# Side-chain swaps in a minibinder against a DUF1830 protein

The target was a DUF1830 domain-containing protein from Cyanobacteriota.

Target sequence: MNLTLNQVISEGHTRILCWYLNNTGKVQIARITNIPNWYFERTVFPGERFLFEALPEAQLEVCRSAETGAIVCERILCDRLRVEELSTAD

Starting minibinder: SRERAMRFFRNAMRRFKEYVIENRISRSEARATARFFMAWGHRLGGPEVEEMIREEYERIVREVYEQ

Co-folded model of the target and the binder:
């Protein structure tokens, strides 16, 4: 009956497939913070990687602790994390 | 929301225990990581989430480092 509204209507632009790898040796919390009503958050352990969908203009905020105990955050434009379309079906 | 943060950090602490054991993480590094989680737990979900994280960390300490 219905179109797959969830798939299409996040509109402005097409979602892209992104990769993130935590290559820092520290536990991180990754979040998308600059897109209204877009709720993404994930703990990323050292050496862990994951795929996620995002708008190209989204920024992935990645935070970890520094040696001093201070929290250090970096923002990465998700368009920079874009993978070429991978065929990962079974 | 506090409920969402609670679920997020319960899962994070479960995974953290596995990470500590599998990688033989030192107690001092584990404490630094737990403090990081507590700070974020407080920020995202308030003192109740922070207290849950502290409790789970103390359980990890007893089970992993005080054996």
């Amino acid at each position: 009956m219905n179109l797959t509204l969830n798939q299409v209507i996040s509109e402005g632009h097409t979602r892209i497939l992104c990769w993130y790898l935590n290559n820092t040796g520290k536990v991180q919390i990754a979040r998308i913070t600059n897109i209204p009503n877009w709720y993404f958050e994930r703990t990323v352990f050292p050496g862990e990687r994951f795929l996620f969908e995002a708008l190209p203009e989204a920024q992935l905020e990645v935070c970890r602790s520094a040696e001093t105990g201070a929290i250090v955050c970096e923002r990465i434009l998700c368009d920079r994390l874009r993978v070429e379309e991978l065929s990962t079906a079974d | 929301s506090r409920e969402r943060a609670m679920r997020f950090f319960r899962n994070a602490m479960r995974r953290f225990k596995e990470y500590v054991i599998e990688n033989r993480i030192s107690r001092s590094e584990a404490r630094a990581t737990a403090r990081f989680f507590m700070a974020w737990g407080h920020r995202l979900g308030g003192p109740e989430v922070e207290e849950m994280i502290r409790e789970e960390y103390e359980r990890i300490v007893r089970e992993v480092y005080e054996q």

Every structure and every change in binding described here was predicted by computation, not measured.

## Phe36Met

Swapping Phe36 in the binder's second helix for methionine was predicted to impair binding severely. The phenylalanine had rested against the target's strand residues Ile29, Cys63, Arg64, Ser65 and Ile71. With methionine, the binder could not be placed reliably, suggesting that a thin, flexible chain was a poor substitute for a broad ring. The starting design remained the reference, the best design so far and the basis for the next swap.

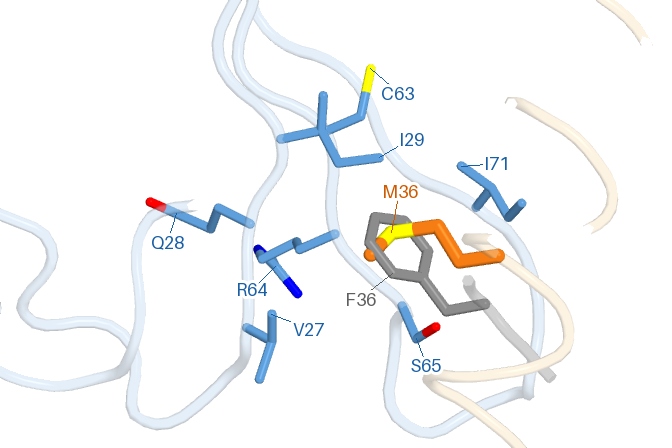
Phe36Met, with the old side chain in gray, the new one in orange, and target residues including Ile29, Cys63 and Ile71 in blue. These views use one predicted model apiece and draw its polar contacts as dashes; only those that persist from model to model count as bonds in the text.

## Phe37Pro

Phe37Pro, one position along the same helix, brought a large predicted loss. Phe37 had touched the target's Val27 and Thr43, and the proline design had no dependable bound structure. Proline both removes the ring and tends to disrupt a helix, so either effect could have been responsible.

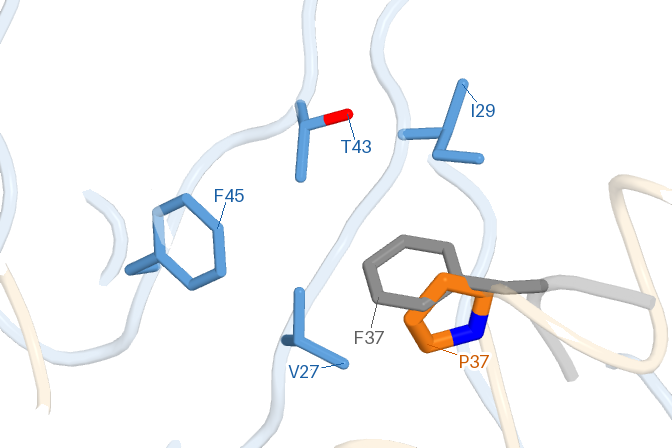
Phe37Pro beside target residues Val27, Ile29, Thr43 and Phe45.

## Phe8Thr

With Phe8Thr in the binder's first helix, predicted affinity decreased. Phe8 had lain along the target strand carrying Glu41, Arg42 and Thr43, whereas threonine only grazed Glu41. The short side chain probably left that surface uncovered, and a new contact between binder Phe36 and target Val27 did not make up the difference.

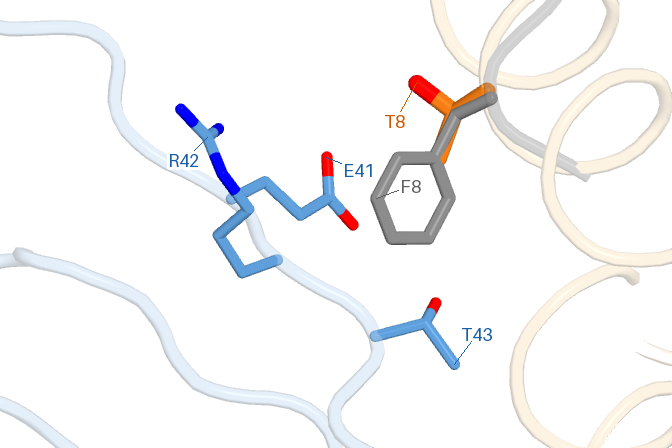
Phe8Thr with the target's Glu41, Arg42 and Thr43.

## Phe8Lys

Phe8Lys ranked lower than the reference. Lysine formed a salt bridge with target Glu41 but gave up the ring's packing along the strand. Elsewhere, binder Arg4 lost contact with target Tyr39, and binder Arg15 no longer sat near the like-charged target Arg42. Together with the threonine result, this suggested that covering the strand mattered more than pairing with its charge.

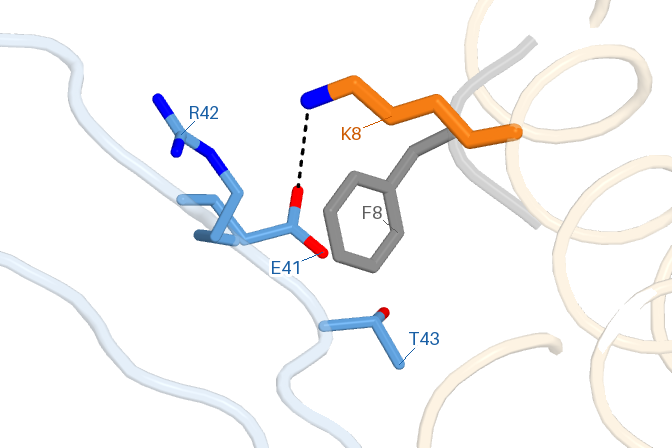
Phe8Lys next to target residues Glu41, Arg42 and Thr43.

## Tyr19Met

Tyr19Met, further along the first helix, was predicted to impair binding. Methionine met the same target loop residues as tyrosine, Phe45 and Pro46, so the contacts alone did not explain the loss. A flat aromatic side chain may simply fit better against those rings.

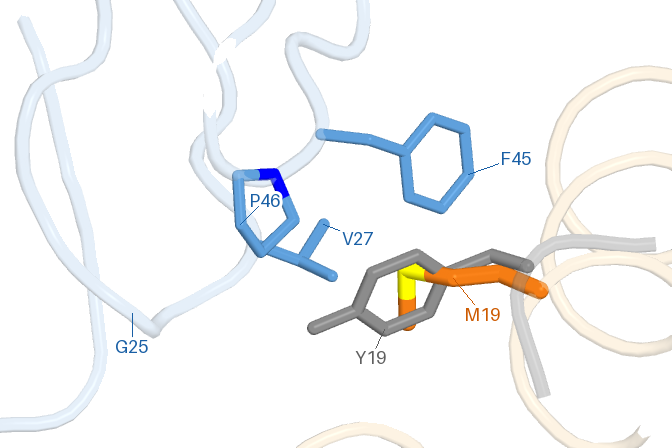
Tyr19Met with the target's Gly25, Val27, Phe45 and Pro46.

## Thr33Ile

Thr33Ile in the binder's second helix produced a large predicted gain. Both side chains leaned on Val27 in a target loop, but isoleucine offers extra hydrocarbon in place of a hydroxyl, probably a better match for valine. Nearby binder rings also gained contacts, Phe36 with target Val27 and Phe37 with target Phe45. This design became the reference, and Ile33 was carried forward.

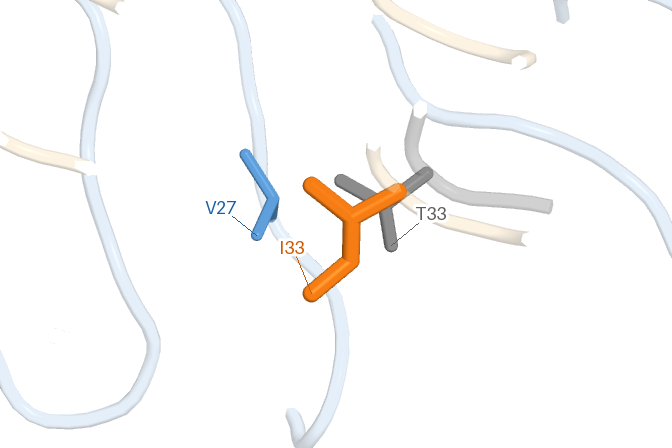
Thr33Ile beside target Val27.

## Tyr19Val

Predicted affinity decreased sharply when Tyr19Val was made in the new reference. Valine still reached the target's Phe45 but lost Pro46, while binder Ala12 settled against target Thr43. Valine was probably too short to span the loop, and its branched shape is also less favorable in a helix.

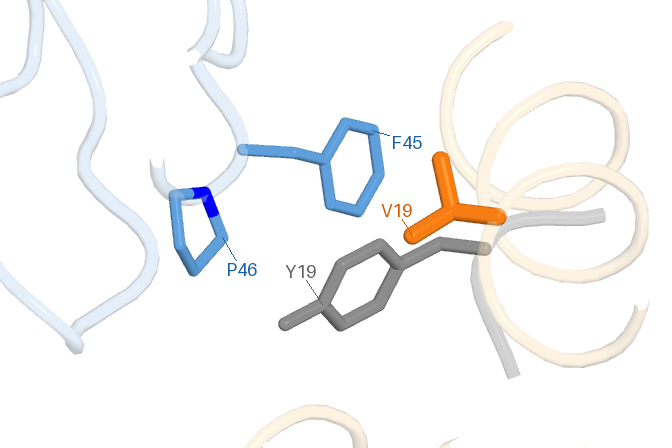
Tyr19Val with target residues Phe45 and Pro46.

## Ala12His/Tyr19Val

The first-helix pair Ala12His/Tyr19Val ranked far lower than the reference. Ala12 had brushed the target's Thr43 and Phe45, and Tyr19 had covered Phe45 and Pro46. After the swaps, no trustworthy binding arrangement emerged. Tyr19Val alone had already ranked far lower but could still be positioned, hinting that histidine added trouble, perhaps by crowding the interface.

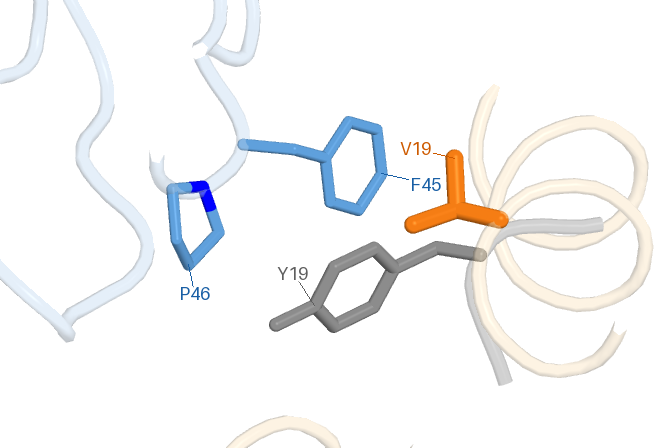
The Tyr19Val swap of this pair, shown with the target's Phe45 and Pro46.

## Phe36Lys

Predicted affinity was much lower with Phe36Lys. In the reference, this second-helix ring sat on the target's Val27, Ile29, Cys63, Arg64 and Ser65. Lysine left the binder's position uncertain, so its contacts could not be read. A positive charge would plausibly be unwelcome on a partly nonpolar patch beside an arginine.

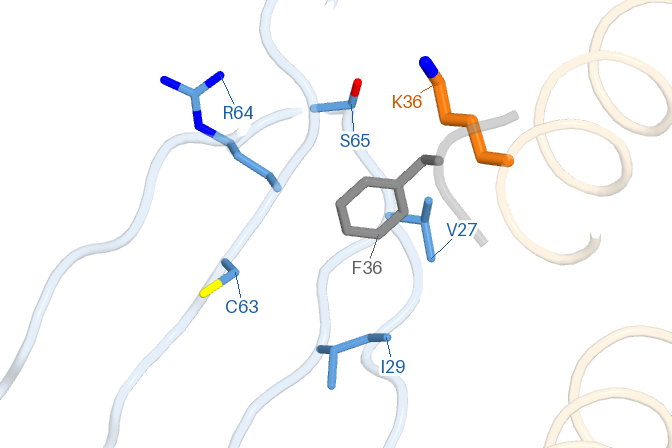
Phe36Lys among target residues Val27, Ile29, Cys63, Arg64 and Ser65.

## Phe36Tyr

Phe36Tyr, which added just a hydroxyl to the binder's ring, gave a predicted loss. Tyrosine stayed against the target's Val27, Ile29, Arg64 and Ser65 and made hydrogen bonds to the backbone of Ile29 and Cys63, but the packing against Cys63 disappeared. Burying a hydroxyl means stripping away its water, a cost the new bonds may not have repaid.

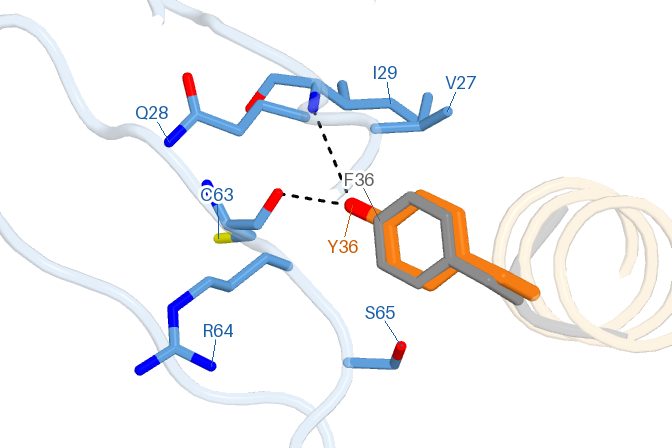
Phe36Tyr with target residues including Val27, Ile29, Cys63 and Ser65.

## Phe8Gly/Arg15Ile

Together, Phe8Gly/Arg15Ile in the first helix were predicted to impair binding greatly. Phe8 had covered the target's Glu41, Arg42 and Thr43. Arg15 had formed a salt bridge with target Glu48, a hydrogen bond to the backbone of Thr43 and a contact with Phe45. Without these side chains the complex could not be modelled with confidence, and this design alone could not divide the blame.

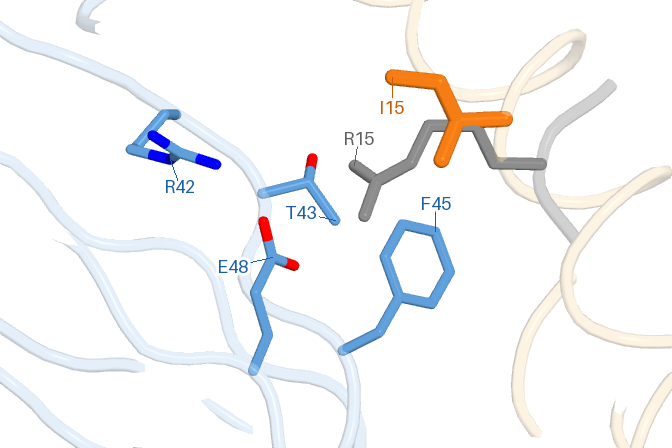
The Arg15Ile swap of this pair, near the target's Arg42, Thr43, Phe45 and Glu48.

## Arg4Val/Phe36Asp

Arg4Val/Phe36Asp led to a steep decrease in predicted affinity. In the first helix, valine lost the contact Arg4 had made with target Tyr39. In the second, aspartate left the strands that Phe36 had covered, forming a salt bridge with target Lys26 while touching Val27 and hydrogen-bonding to its backbone.

The wider interface shifted too. Binder Ile33 moved from target Val27 to Pro46, and binder Phe9 lost target Ile29. Binder Ala12 met target Thr43, and binder Tyr19 hydrogen-bonded to the backbone of target Pro46. The new interactions apparently could not replace the lost packing, though the two swaps were not tested separately.

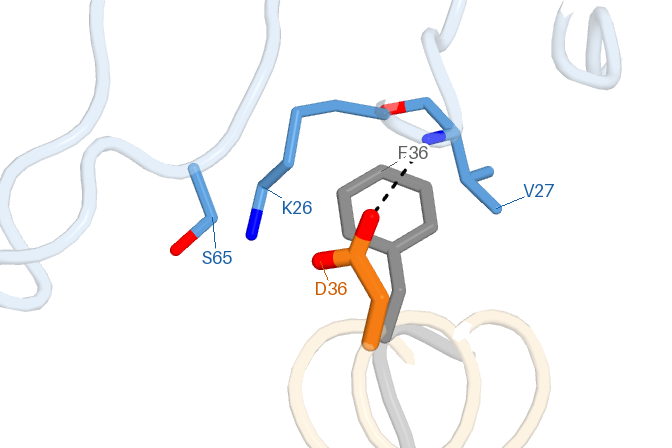
Phe36Asp near target Lys26, Val27 and Ser65, with the old binder overlaid on the new pose.

## Phe36Ser

Phe36Ser ranked much lower than the reference. The small serine only skimmed the target's Val27 and Ser65 and no longer reached Ile29, Cys63 or Arg64. Binder Trp40 picked up a contact with target Arg64, but that seemed little compensation for removing a large nonpolar surface.

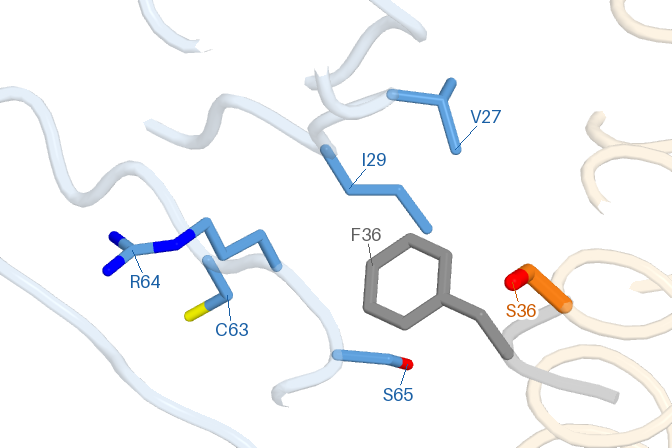
Phe36Ser with the target's Val27, Ile29, Cys63, Arg64 and Ser65.

## Arg15Ile

On its own, Arg15Ile caused a large predicted loss. No reliable complex emerged, so this binder swap was damaging even with Phe8 intact. Isoleucine's side chain can supply neither the salt bridge to target Glu48 nor the hydrogen bond to the Thr43 backbone. Those interactions, along with the contact with Phe45, probably outweighed any repulsion between Arg15 and target Arg42.

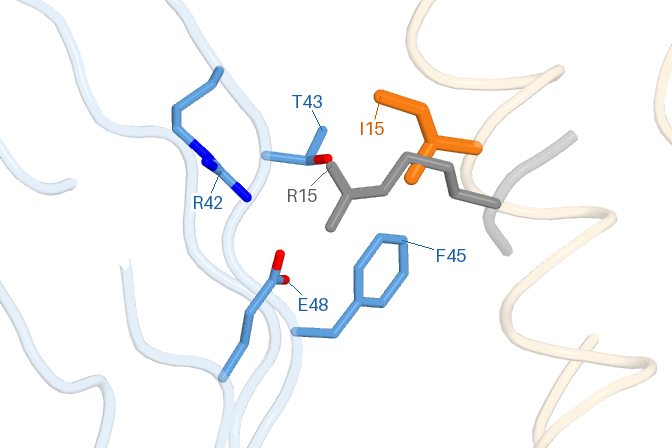
Arg15Ile beside target residues Arg42, Thr43, Phe45 and Glu48.

## Ala12Ser/Glu63Asp

Ala12Ser/Glu63Asp was predicted to improve binding. Where the binder's Ala12 had made only glancing contact with target Thr43 and Phe45, serine formed a hydrogen bond to Thr43 while adding little bulk. Binder position 63, in the third helix, had no consistent target contact before or after. The hydrogen bond offered a plausible explanation, but neither swap was tried alone. Both were carried forward with Ile33 as the new reference.

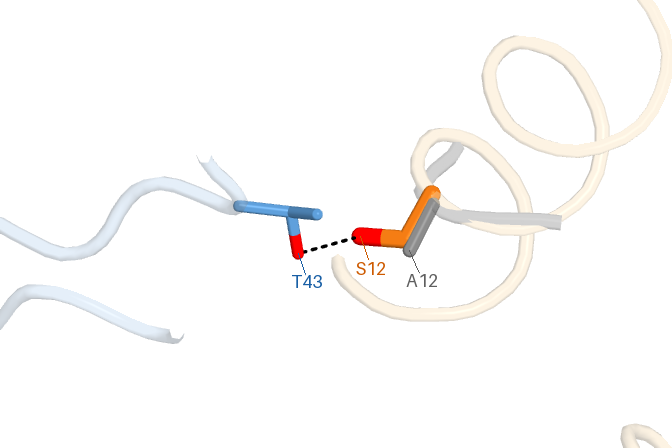
Ala12Ser next to target Thr43.

## Leu44Gly

Leu44Gly in the second helix left predicted affinity essentially unchanged. Leucine had only just reached target Arg31, and glycine made no lasting contact. Meanwhile, binder Phe37 gained a contact with target Ile29, and binder Trp40 a hydrogen bond to target Glu41. Either the leucine contributed little or these adjustments offset its removal. The reference kept Leu44.

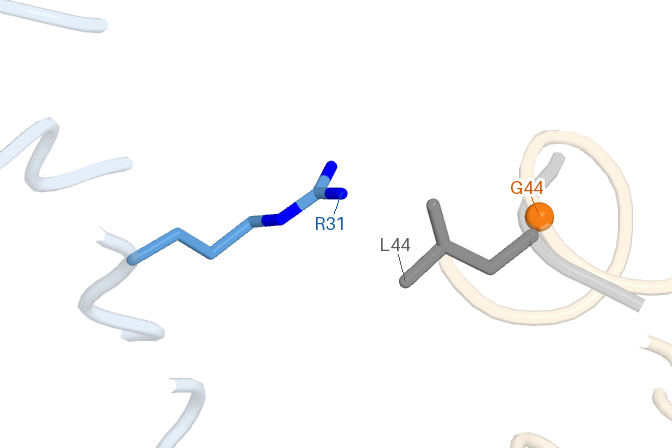
Leu44Gly beside the target's Arg31.

## Trp40Met

With Trp40Met in the second helix, predicted affinity increased. Methionine kept the tryptophan's contacts with target strand residues Ile29, Cys63 and Ile71. Around it, the binder's Phe36, Phe37 and Ala39 gained contacts with the target's Gln28, Ile29 and Ile71, respectively. The slimmer, more flexible side chain may have let the helix settle more snugly. This design became the reference.

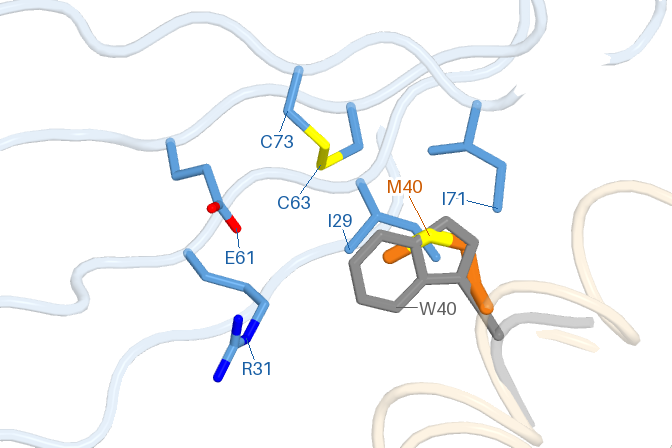
Trp40Met among target residues including Ile29, Arg31, Cys63 and Ile71.

## Ala12Ser/Thr33Ile/Trp40Met/Glu63Asp

The best design overall combined Ala12Ser/Thr33Ile/Trp40Met/Glu63Asp. It ranked far higher than the starting design, and its interface was predicted with confidence.

Final sequence: SRERAMRFFRNSMRRFKEYVIENRISRSEARAIARFFMAMGHRLGGPEVEEMIREEYERIVRDVYEQ

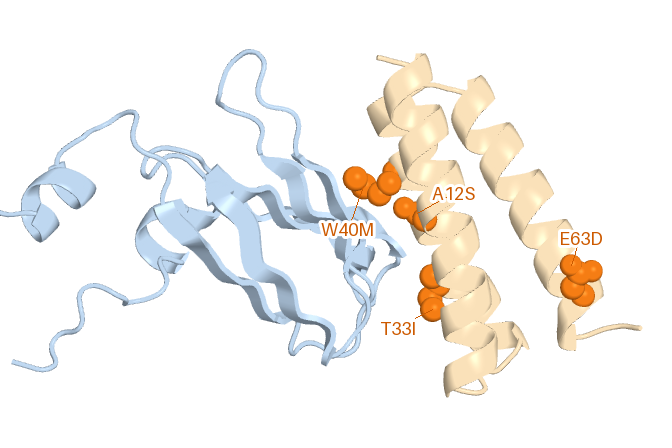
The whole final complex, with the target in pale blue, the binder in pale orange and the side chains that differ from the start as orange spheres.

## What this target wants from a binder

On the binder's second helix, the predictions favored a nonpolar face covering the target's Val27, Ile29, Cys63 and Ile71. Phenylalanine at position 36 ranked above every replacement tried, even tyrosine. Isoleucine was strongly preferred to threonine at 33, and methionine was preferred to tryptophan at 40, so fit appeared to matter more than size. Phe37 also belonged to this face, although it was compared only with proline.

On the first helix, they favored aromatic rings at position 8, over the target strand from Glu41 to Thr43, and at 19, against target Phe45 and Pro46. Between these, position 15 did best with arginine, which reached target Glu48 and the Thr43 backbone. A small hydrogen-bonding serine appeared to suit position 12, though it was only tested alongside Glu63Asp. At the edge of the interface, binder position 44 tolerated losing its side chain.

The predictions argued against replacing the binder's rings at 8, 19 and 36 with small, flexible or charged side chains, putting proline at 37, or trading Arg15 for isoleucine. A bulky residue at 12 was also suspect. Designs that gained a salt bridge or hydrogen bond at the expense of phenylalanine packing consistently ranked lower.